# Side-chain changes in a minibinder against a pyridoxamine 5'-phosphate oxidase family protein

The target was a pyridoxamine 5'-phosphate oxidase family protein from Actinomycetes.

Target sequence: MTTSARTPDGTSPATDRRGLRVLDLEECLSRIGHAVLGRVAFLCDGDVVVLPVNHLVDGTTVAFRTTWGSKLQLAADGSRVAFEIDAHDPELSTGWSVLVQGVAHLVDDAETSQRLDERAAEPWVRLDTPSYWVDIRPDSISGREIIAPAPG

Starting binder sequence: YLDEAVNFHRQIAANDPHLRDFILAHLPFLEELLRRMQAAGPGADLDAVLAQMGKTRAEYFEESRRSNVKLLKAYTPDANGNPIPKRRQ

Modelled complex:
């Protein structure tokens, strides 16, 4: 009699119900950190909005800039949001995605904002107005990968 | 941006006694900056105006970011910078 492994924390190395490889937390964060463009999904006045962002990973949080009056700035603080990133290789029929879910916060710590400014190393164009960092404090990070079929 | 941010600060200070003292510590600087930028006209050099006021752009941006974030955690600006209260946590 074997005891089945428990996977309630979402860190399982197993495949899902469709046979996709489940990515663990470290692999999810690594893939997010290597990508240059992600997408944030949020509610704005009852509508679902999805916008591209240039993101950074800071520990387990995902951070990105906003500007005064943007839909993302208006929706960001205290709201539950999703961040998604993916890639695929059509020649190898492989691909992967990572989904981050959590609560977005406007960054209000000057040291954190300056650290993020320095890490966003290449300029955005010179800013004529202040910009703001938003971070997503995740309550779920999950990823899936399509693995190339075994040779027949 | 600056005129909307000044309006946002003014309206909150008029209607929210809990944030009034915090805002009044920062609002006179923002109002003077707005006044000088308006007087200099289109194409005014923000760095030059800030230098006349004893600040670098980096100092202004950091102070402005800190002030705005505190207010943005309590209020959402509409298209004209008028504050709409957020839902409480």
């Amino acid at each position: 009699m074997t005891t089945s492994a428990r996977t309630p924390d979402g860190t399982s190395p197993a495949t899902d119900r469709r046979g996709l490889r489940v990515l663990d937390l470290e692999e999810c964060l690594s893939r997010i950190g290597h990508a240059v463009l992600g997408r944030v999904a949020f509610l704005c006045d009852g509508d679902v909005v999805v916008l591209p962002v240039n993101h950074l990973v800071d520990g387990t949080t995902v951070a990105f800039r906003t500007t005064w009056g943007s839909k993302l700035q208006l929706a960001a603080d205290g709201s539950r949001v999703a961040f998604e990133i993916d890639a695929h290789d059509p020649e190898l029929s492989t691909g992967w995605s990572v989904l981050v879910q959590g609560v977005a916060h406007l960054v209000d710590d000057a040291e954190t904002s300056q650290r993020l400014d320095e890490r966003a190393a290449e300029p955005w164009v010179r800013l004529d107005t202040p910009s703001y960092w938003v971070d997503i404090r995740p309550d779920s990070i999950s990823g899936r990968e399509i693995i190339a079929p075994a040779p027949g | 941006y600056l005129d909307e941010a000044v309006n946002f600060h003014r309206q909150i200070a008029a209607n929210d006694p809990h944030l009034r003292d915090f805002i009044l510590a920062h609002l006179p600087f923002l109002e003077e900056l707005l006044r000088r930028m308006q007087a200099a006209g289109p194409g005014a050099d923000l760095d030059a105006v800030l230098a006349q006021m004893g600040k670098t752009r980096a100092e202004y941006f950091e102070e402005s970011r800190r002030s705005n974030v505190k207010l943005l955690k309590a209020y959402t600006p509409d298209a004209n910078g008028n504050p709409i209260p957020k839902r409480r946590q």

All structures and effects on binding described here were computed, not measured.

## p.Pro77Trp/p.Lys86Val

Binder Pro77, in a strand, rested on target Trp68 and Leu74, while loop residue Lys86 grazed target Asp77. Replacing both was computed to be strongly unfavorable, and the starting design remained the current lead. No reliable binding arrangement emerged. Tryptophan may have been too bulky, but the two changes could not be separated.

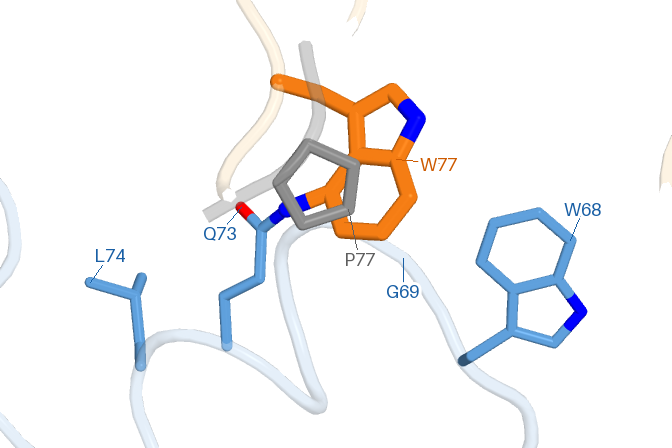
p.Pro77Trp beside target Trp68, Gln73 and Leu74, with the old side chain gray, the new one orange and target residues blue. In every panel, a dashed line is a polar contact in that particular model; the text goes by what most predictions agree on, which may be fewer bonds.

## p.Glu4Leu/p.Arg66His

Glu4, in the binder's first helix, hydrogen-bonded to target Trp68; Arg66, in the fourth, brushed target Ala110. This mutant was computed to be neutral and was set aside. Leu4 lay against Trp68, perhaps trading a polar contact for a comparable nonpolar one. His66 found no lasting partner, and binder Lys73 lost its salt bridge to target Asp77.

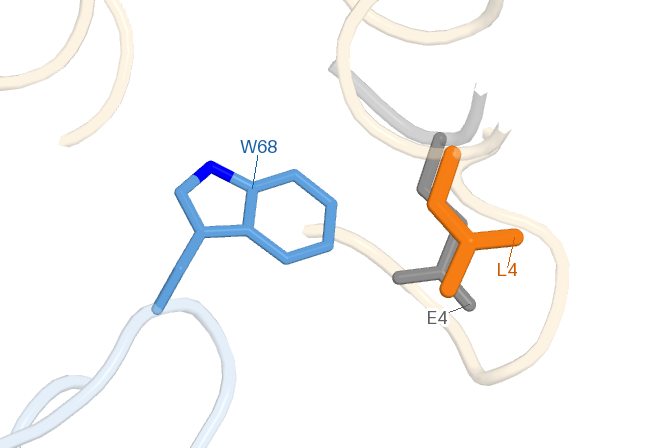
p.Glu4Leu beside target Trp68.

## p.Arg66Phe

Binder Arg66, with its marginal contact to target Ala110, next became phenylalanine. The computed effect was negligible, so the current lead stood. Although Phe66 settled against Ala110 and binder Phe61 reached target Trp124 and Val125, position 66 seemed too peripheral to matter much.

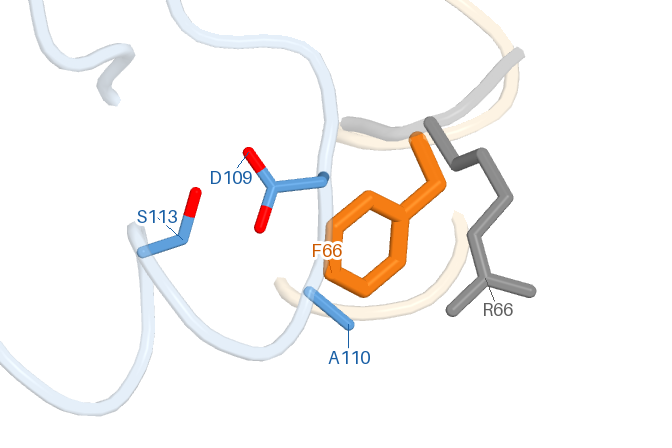
p.Arg66Phe near target Asp109, Ala110 and Ser113.

## p.Asn68Ile

Asn68, on the binder's fourth helix, touched target Trp68 and Tyr132 and hydrogen-bonded to the latter. Isoleucine here was computed to be favorable, and the mutant became the current lead. It kept both contacts without the hydrogen bond. Between two aromatic rings, a hydrocarbon side chain probably served better than an amide, which is costly to strip of water.

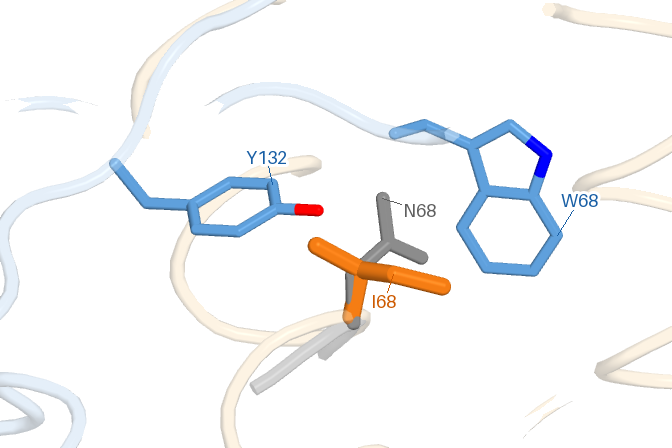
p.Asn68Ile with target Trp68 and Tyr132.

## p.Arg66Phe/p.Thr76Val/p.Lys86Arg

In the current lead, Arg66 had no lasting partner, strand residue Thr76 skimmed target Leu74, and Lys86 formed a salt bridge and a backbone hydrogen bond with target Asp77. Together the changes were computed to be favorable, and all were carried forward.

Val76 packed against Leu74, replacing a hydroxyl with a methyl beside a nonpolar partner. Arg86, with more hydrogen-bond donors than lysine, bonded to the backbone of target Gln73 and Leu74 while lying against Asp77. Phe66 made no persistent contact. The changes at 76 and 86 were thus plausible contributors, though neither was tested alone.

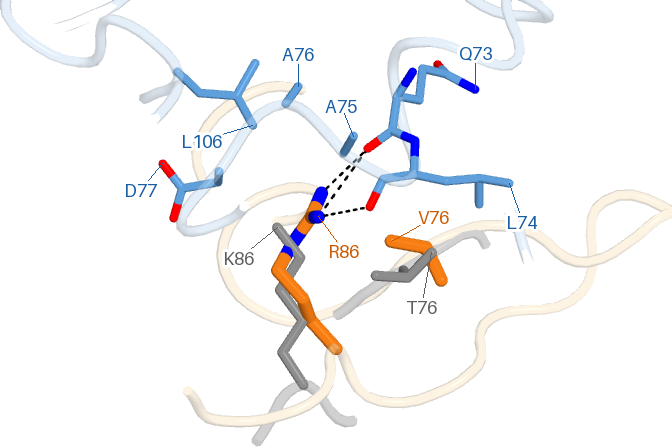
p.Lys86Arg and p.Thr76Val near target Gln73, Leu74 and Asp77.

## p.Tyr1Leu/p.Ser64Ala

The binder's terminal Tyr1 spanned target Trp68, Thr129 and Pro130, and Ser64, in the fourth helix, also met Pro130. Computed to be favorable, this mutant took over as the current lead. Leu1 touched only Trp68, Ala64 stayed on Pro130, and binder Ala5 and Gln89 gained contacts with target Trp68 and Ser79, respectively. Smaller nonpolar side chains may have allowed closer seating, and alanine also suits a helix.

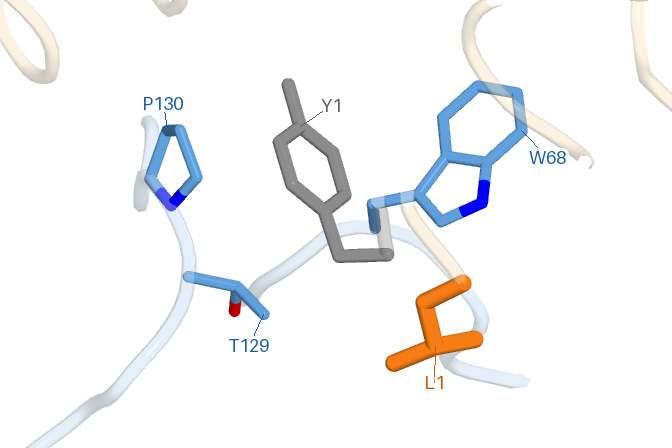
p.Tyr1Leu near target Trp68, Thr129 and Pro130.

## p.Ile23Val

Ile23, in the binder's second helix, had no regular contact with the target. Shortening it was computed to be neutral, and the change was not kept. Val23 likewise stayed clear of the interface, although binder Gln89 slipped off target Ser79.

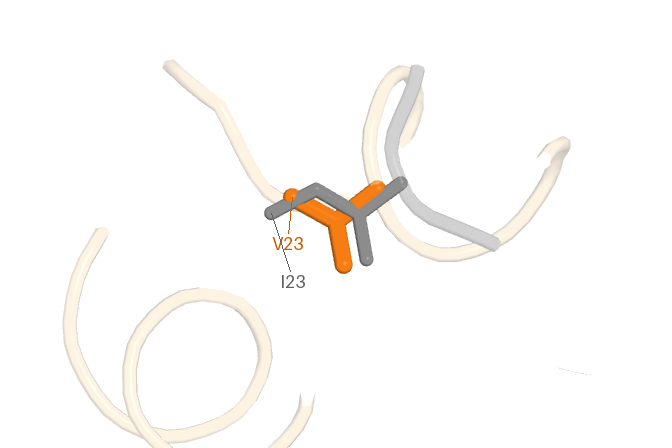
p.Ile23Val, with no target residue near enough to show.

## p.Phe8Trp/p.Lys73Arg/p.Arg86Tyr

Binder Phe8 leaned on target Trp68. Lys73, on the fourth helix, paired with target Asp77, packed against Leu106 and Asp108, and hydrogen-bonded to the Leu106 backbone. Arg86 held the backbone of target Gln73 and Leu74. The combination was computed to be strongly unfavorable and was dropped.

Arg73 formed salt bridges with both aspartates but left Leu106, and Tyr86 lost hold of the target. Trp8 still met Trp68, whereas binder Leu1, Ala5 and Pro77 no longer did, suggesting that the larger ring crowded its neighbors. Any of these losses could have contributed.

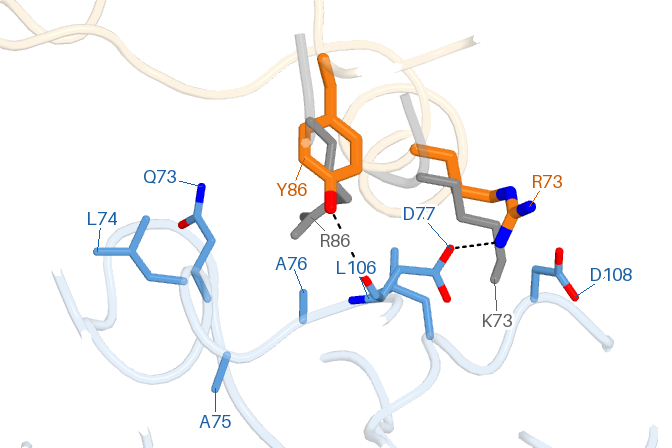
p.Lys73Arg and p.Arg86Tyr near target Gln73, Leu74, Asp77, Leu106 and Asp108.

## p.Glu62Pro/p.Lys73Arg

Binder Glu62 sat near the like charge of target Asp117, and Lys73 engaged target Asp77, Leu106 and Asp108. Here the computed effect was strongly unfavorable, leaving the current lead in place. The complex could not be modelled with confidence. Proline, which lacks a backbone amide hydrogen, may have disrupted the fourth helix, though Arg73 could have shared responsibility.

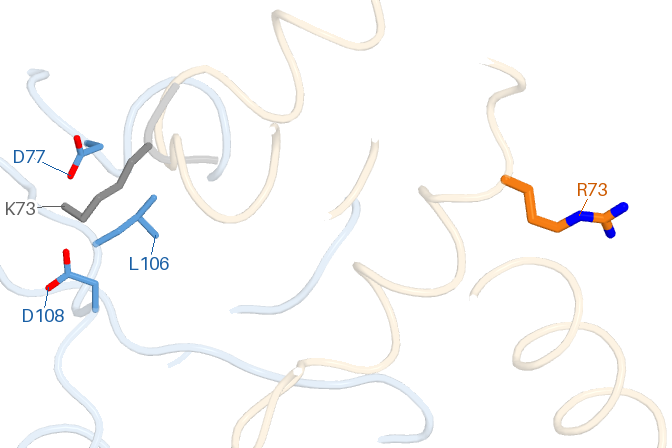
p.Lys73Arg, overlaid on the earlier design's pose, near target Asp77, Leu106 and Asp108.

## p.Ala5Leu/p.Leu72Phe/p.Arg86Lys

Binder Ala5 touched target Trp68, Leu72 on the fourth helix met target Tyr132, and Arg86 bonded to the target backbone. This mutant was computed to be highly unfavorable and went no further. Leu5 stayed on Trp68 and Phe72 spread across target Trp68, Gln73 and Tyr132, but binder Ile68 lost Trp68. Lys86 only grazed target Asp77. Crowding and the missing backbone bonds were both possible causes.

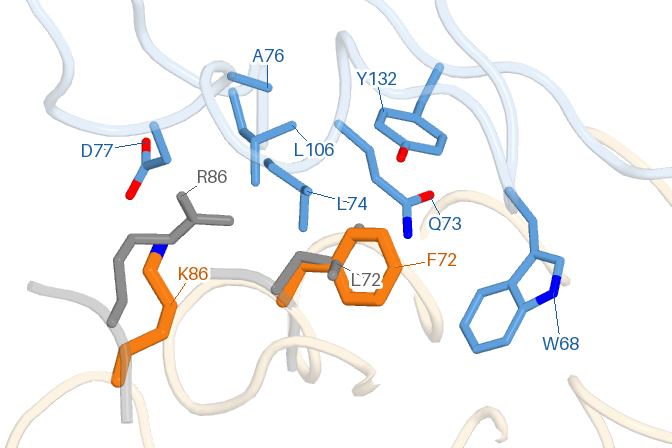
p.Leu72Phe and p.Arg86Lys near target Trp68, Gln73, Asp77 and Tyr132.

## p.Ile23Val/p.Ala74Gln

Neither Ile23 nor Ala74, late in the binder's fourth helix, consistently touched the target. The pair was computed to be favorable and gave the new current lead. Both positions remained out of contact, while binder Phe61 regained target Leu127. Since Val23 alone had been neutral, Gln74 was implicated, but the contacts offered no clear explanation.

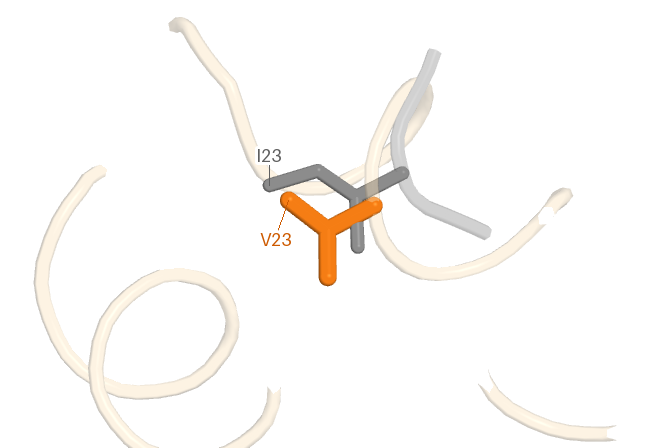
p.Ile23Val, with no target residue within drawing range.

## p.Leu72Ile

Binder Leu72, resting on target Tyr132, was exchanged for its isomer. This single change was computed to be strongly unfavorable and was discarded. Ile72 met target Gln73 and Leu106 instead. Elsewhere, binder Leu1 lost a backbone hydrogen bond to target Trp68, and binder Arg57 lost its salt bridge to target Asp128. Branching closer to the backbone may have altered how the helix sat.

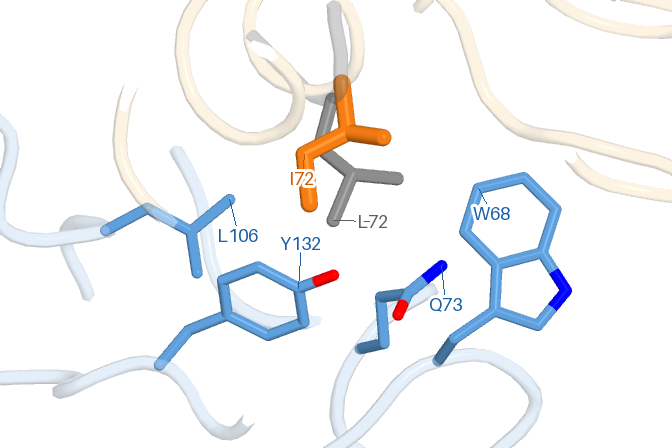
p.Leu72Ile among target Trp68, Gln73, Leu106 and Tyr132.

## p.Leu46Val/p.Arg86Glu

Leu46, in the binder's third helix, touched target Asp128, and Arg86 lay along target Gln73, Leu74 and Asp77. The computed result was very unfavorable, and neither change was retained. No dependable complex was predicted. Glutamate cannot donate arginine's side-chain hydrogen bonds and would likely repel Asp77, although Val46 may also have mattered.

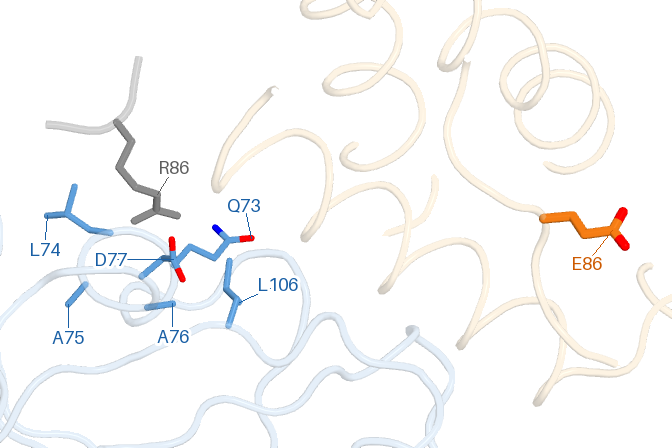
p.Arg86Glu, overlaid on the earlier design's pose, near target Gln73, Leu74 and Asp77.

## p.Leu1Phe/p.Ala64Glu

Binder Leu1 held target Trp68 through packing and a backbone hydrogen bond, while Ala64 faced target Pro130. Enlarging both was computed to be unfavorable, so the current lead was kept. Phe1 covered target Trp68, Thr129 and Pro130, as tyrosine had, but lacked the hydrogen bond. Glu64 placed a charge against Pro130, which binder Tyr60 no longer reached. This again suggested a preference for compact nonpolar residues, without showing which position mattered.

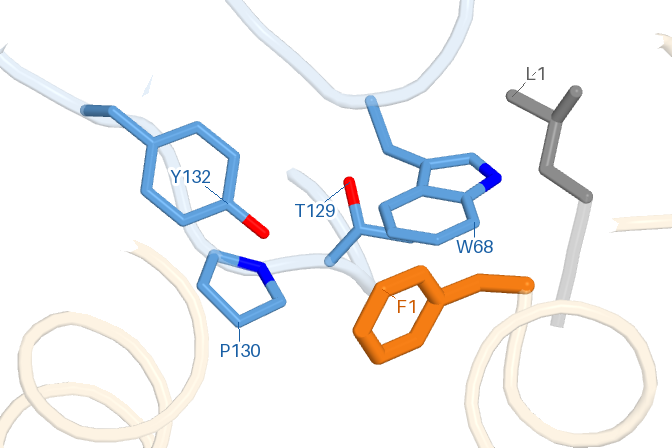
p.Leu1Phe near target Trp68, Thr129, Pro130 and Tyr132.

## p.Phe8Arg/p.Leu46Lys

Binder Phe8 and Leu46 lay against target Trp68 and Asp128, respectively. Making both basic was computed to be strongly unfavorable, and the mutant was abandoned. Arg8 still touched Trp68 and Lys46 hydrogen-bonded to the Asp128 backbone, but binder Leu1 lost Trp68 and binder Phe61 lost Asp128. The long, charged side chains may have unsettled the packing at either site.

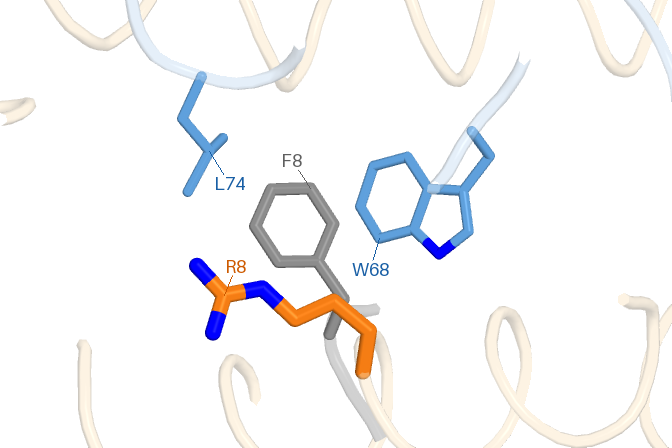
p.Phe8Arg near target Trp68 and Leu74.

## p.Val49Ile

Val49, in the binder's third helix, had no lasting target partner. Adding a carbon was computed to make little difference, and valine stayed. Ile49 also remained outside the interface. Binder Arg57 lost its salt bridge to target Asp128, and Phe61 its contact there, suggesting that these interactions were not decisive.

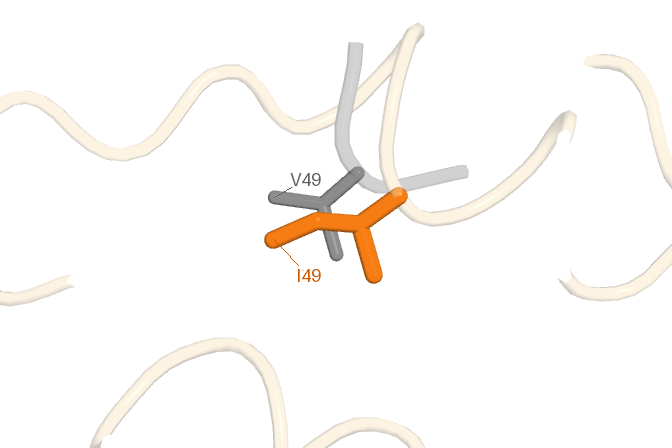
p.Val49Ile, with no target residue close enough to appear.

## p.Leu72Ile/p.Pro77Ile

Binder Leu72 met target Tyr132, and Pro77 touched target Trp68 and Gln73. Isoleucine at both positions was computed to be strongly unfavorable and was not adopted. Ile77 kept both contacts and added a backbone hydrogen bond to Gln73, while Ile72 touched target Leu106 and Tyr132. The Leu1 hydrogen bond and Arg57 salt bridge vanished, as with Ile72 alone, which could by itself have explained the result.

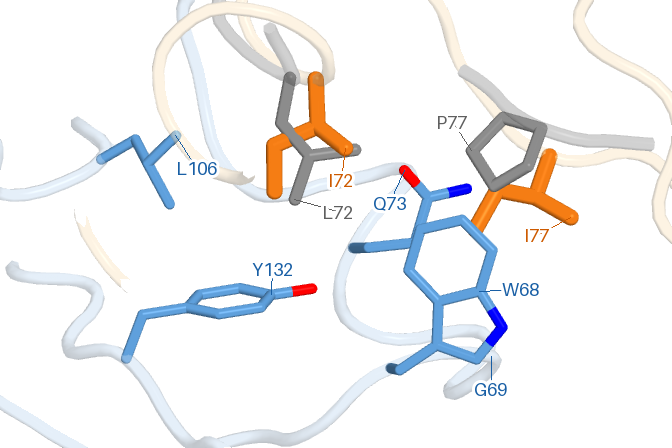
p.Leu72Ile and p.Pro77Ile near target Trp68, Gln73, Leu106 and Tyr132.

## The resulting design

The best design overall carried p.Tyr1Leu/p.Ile23Val/p.Ser64Ala/p.Arg66Phe/p.Asn68Ile/p.Ala74Gln/p.Thr76Val/p.Lys86Arg. It was computed to be far more favorable than the starting binder, with a confidently predicted interface.

Final binder sequence: LLDEAVNFHRQIAANDPHLRDFVLAHLPFLEELLRRMQAAGPGADLDAVLAQMGKTRAEYFEEARFSIVKLLKQYVPDANGNPIPRRRQ

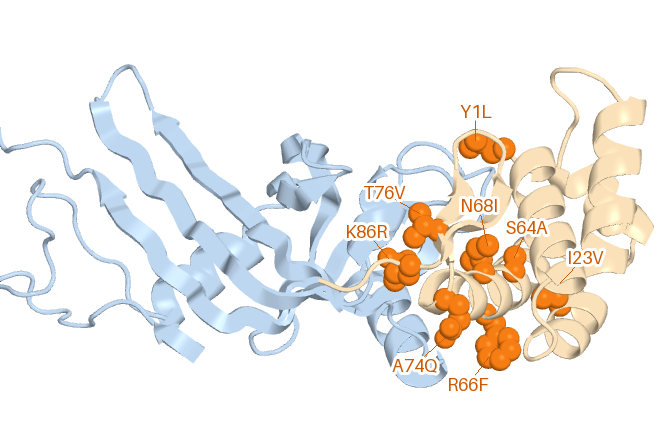
The whole final complex, with the target pale blue, the binder pale orange and side chains that differ from the start as orange spheres.

## What the predictions favored

The predictions favored closely fitted nonpolar side chains on the target's rings. Binder Leu1, Ala5, Phe8 and Pro77 gathered around target Trp68. The fourth helix presented Tyr60, Phe61 and Ala64 to target Pro130, and Ile68, Val69 and Leu72 to target Tyr132, while binder Val76 covered target Leu74. The clearest evidence supported isoleucine over asparagine at binder position 68 and leucine over isoleucine at 72.

Basic residues complemented the target's aspartates: binder Arg57 paired with Asp128, Arg65 with Asp117, and Lys73 with Asp77 and Asp108. Arginine at binder position 86 added hydrogen bonds to the target backbone. Positions 23, 49 and 66 tolerated the changes tried, and Gln74 appeared to help without touching the target.

Besides Ile72, the predictions disfavored mutants with extra bulk around target Trp68, proline within the fourth helix, arginine at binder position 73, new charges at 8, 46 or 64, or loss of Arg86. Those changes were tested only in combinations, so each remained a caution rather than an isolated effect.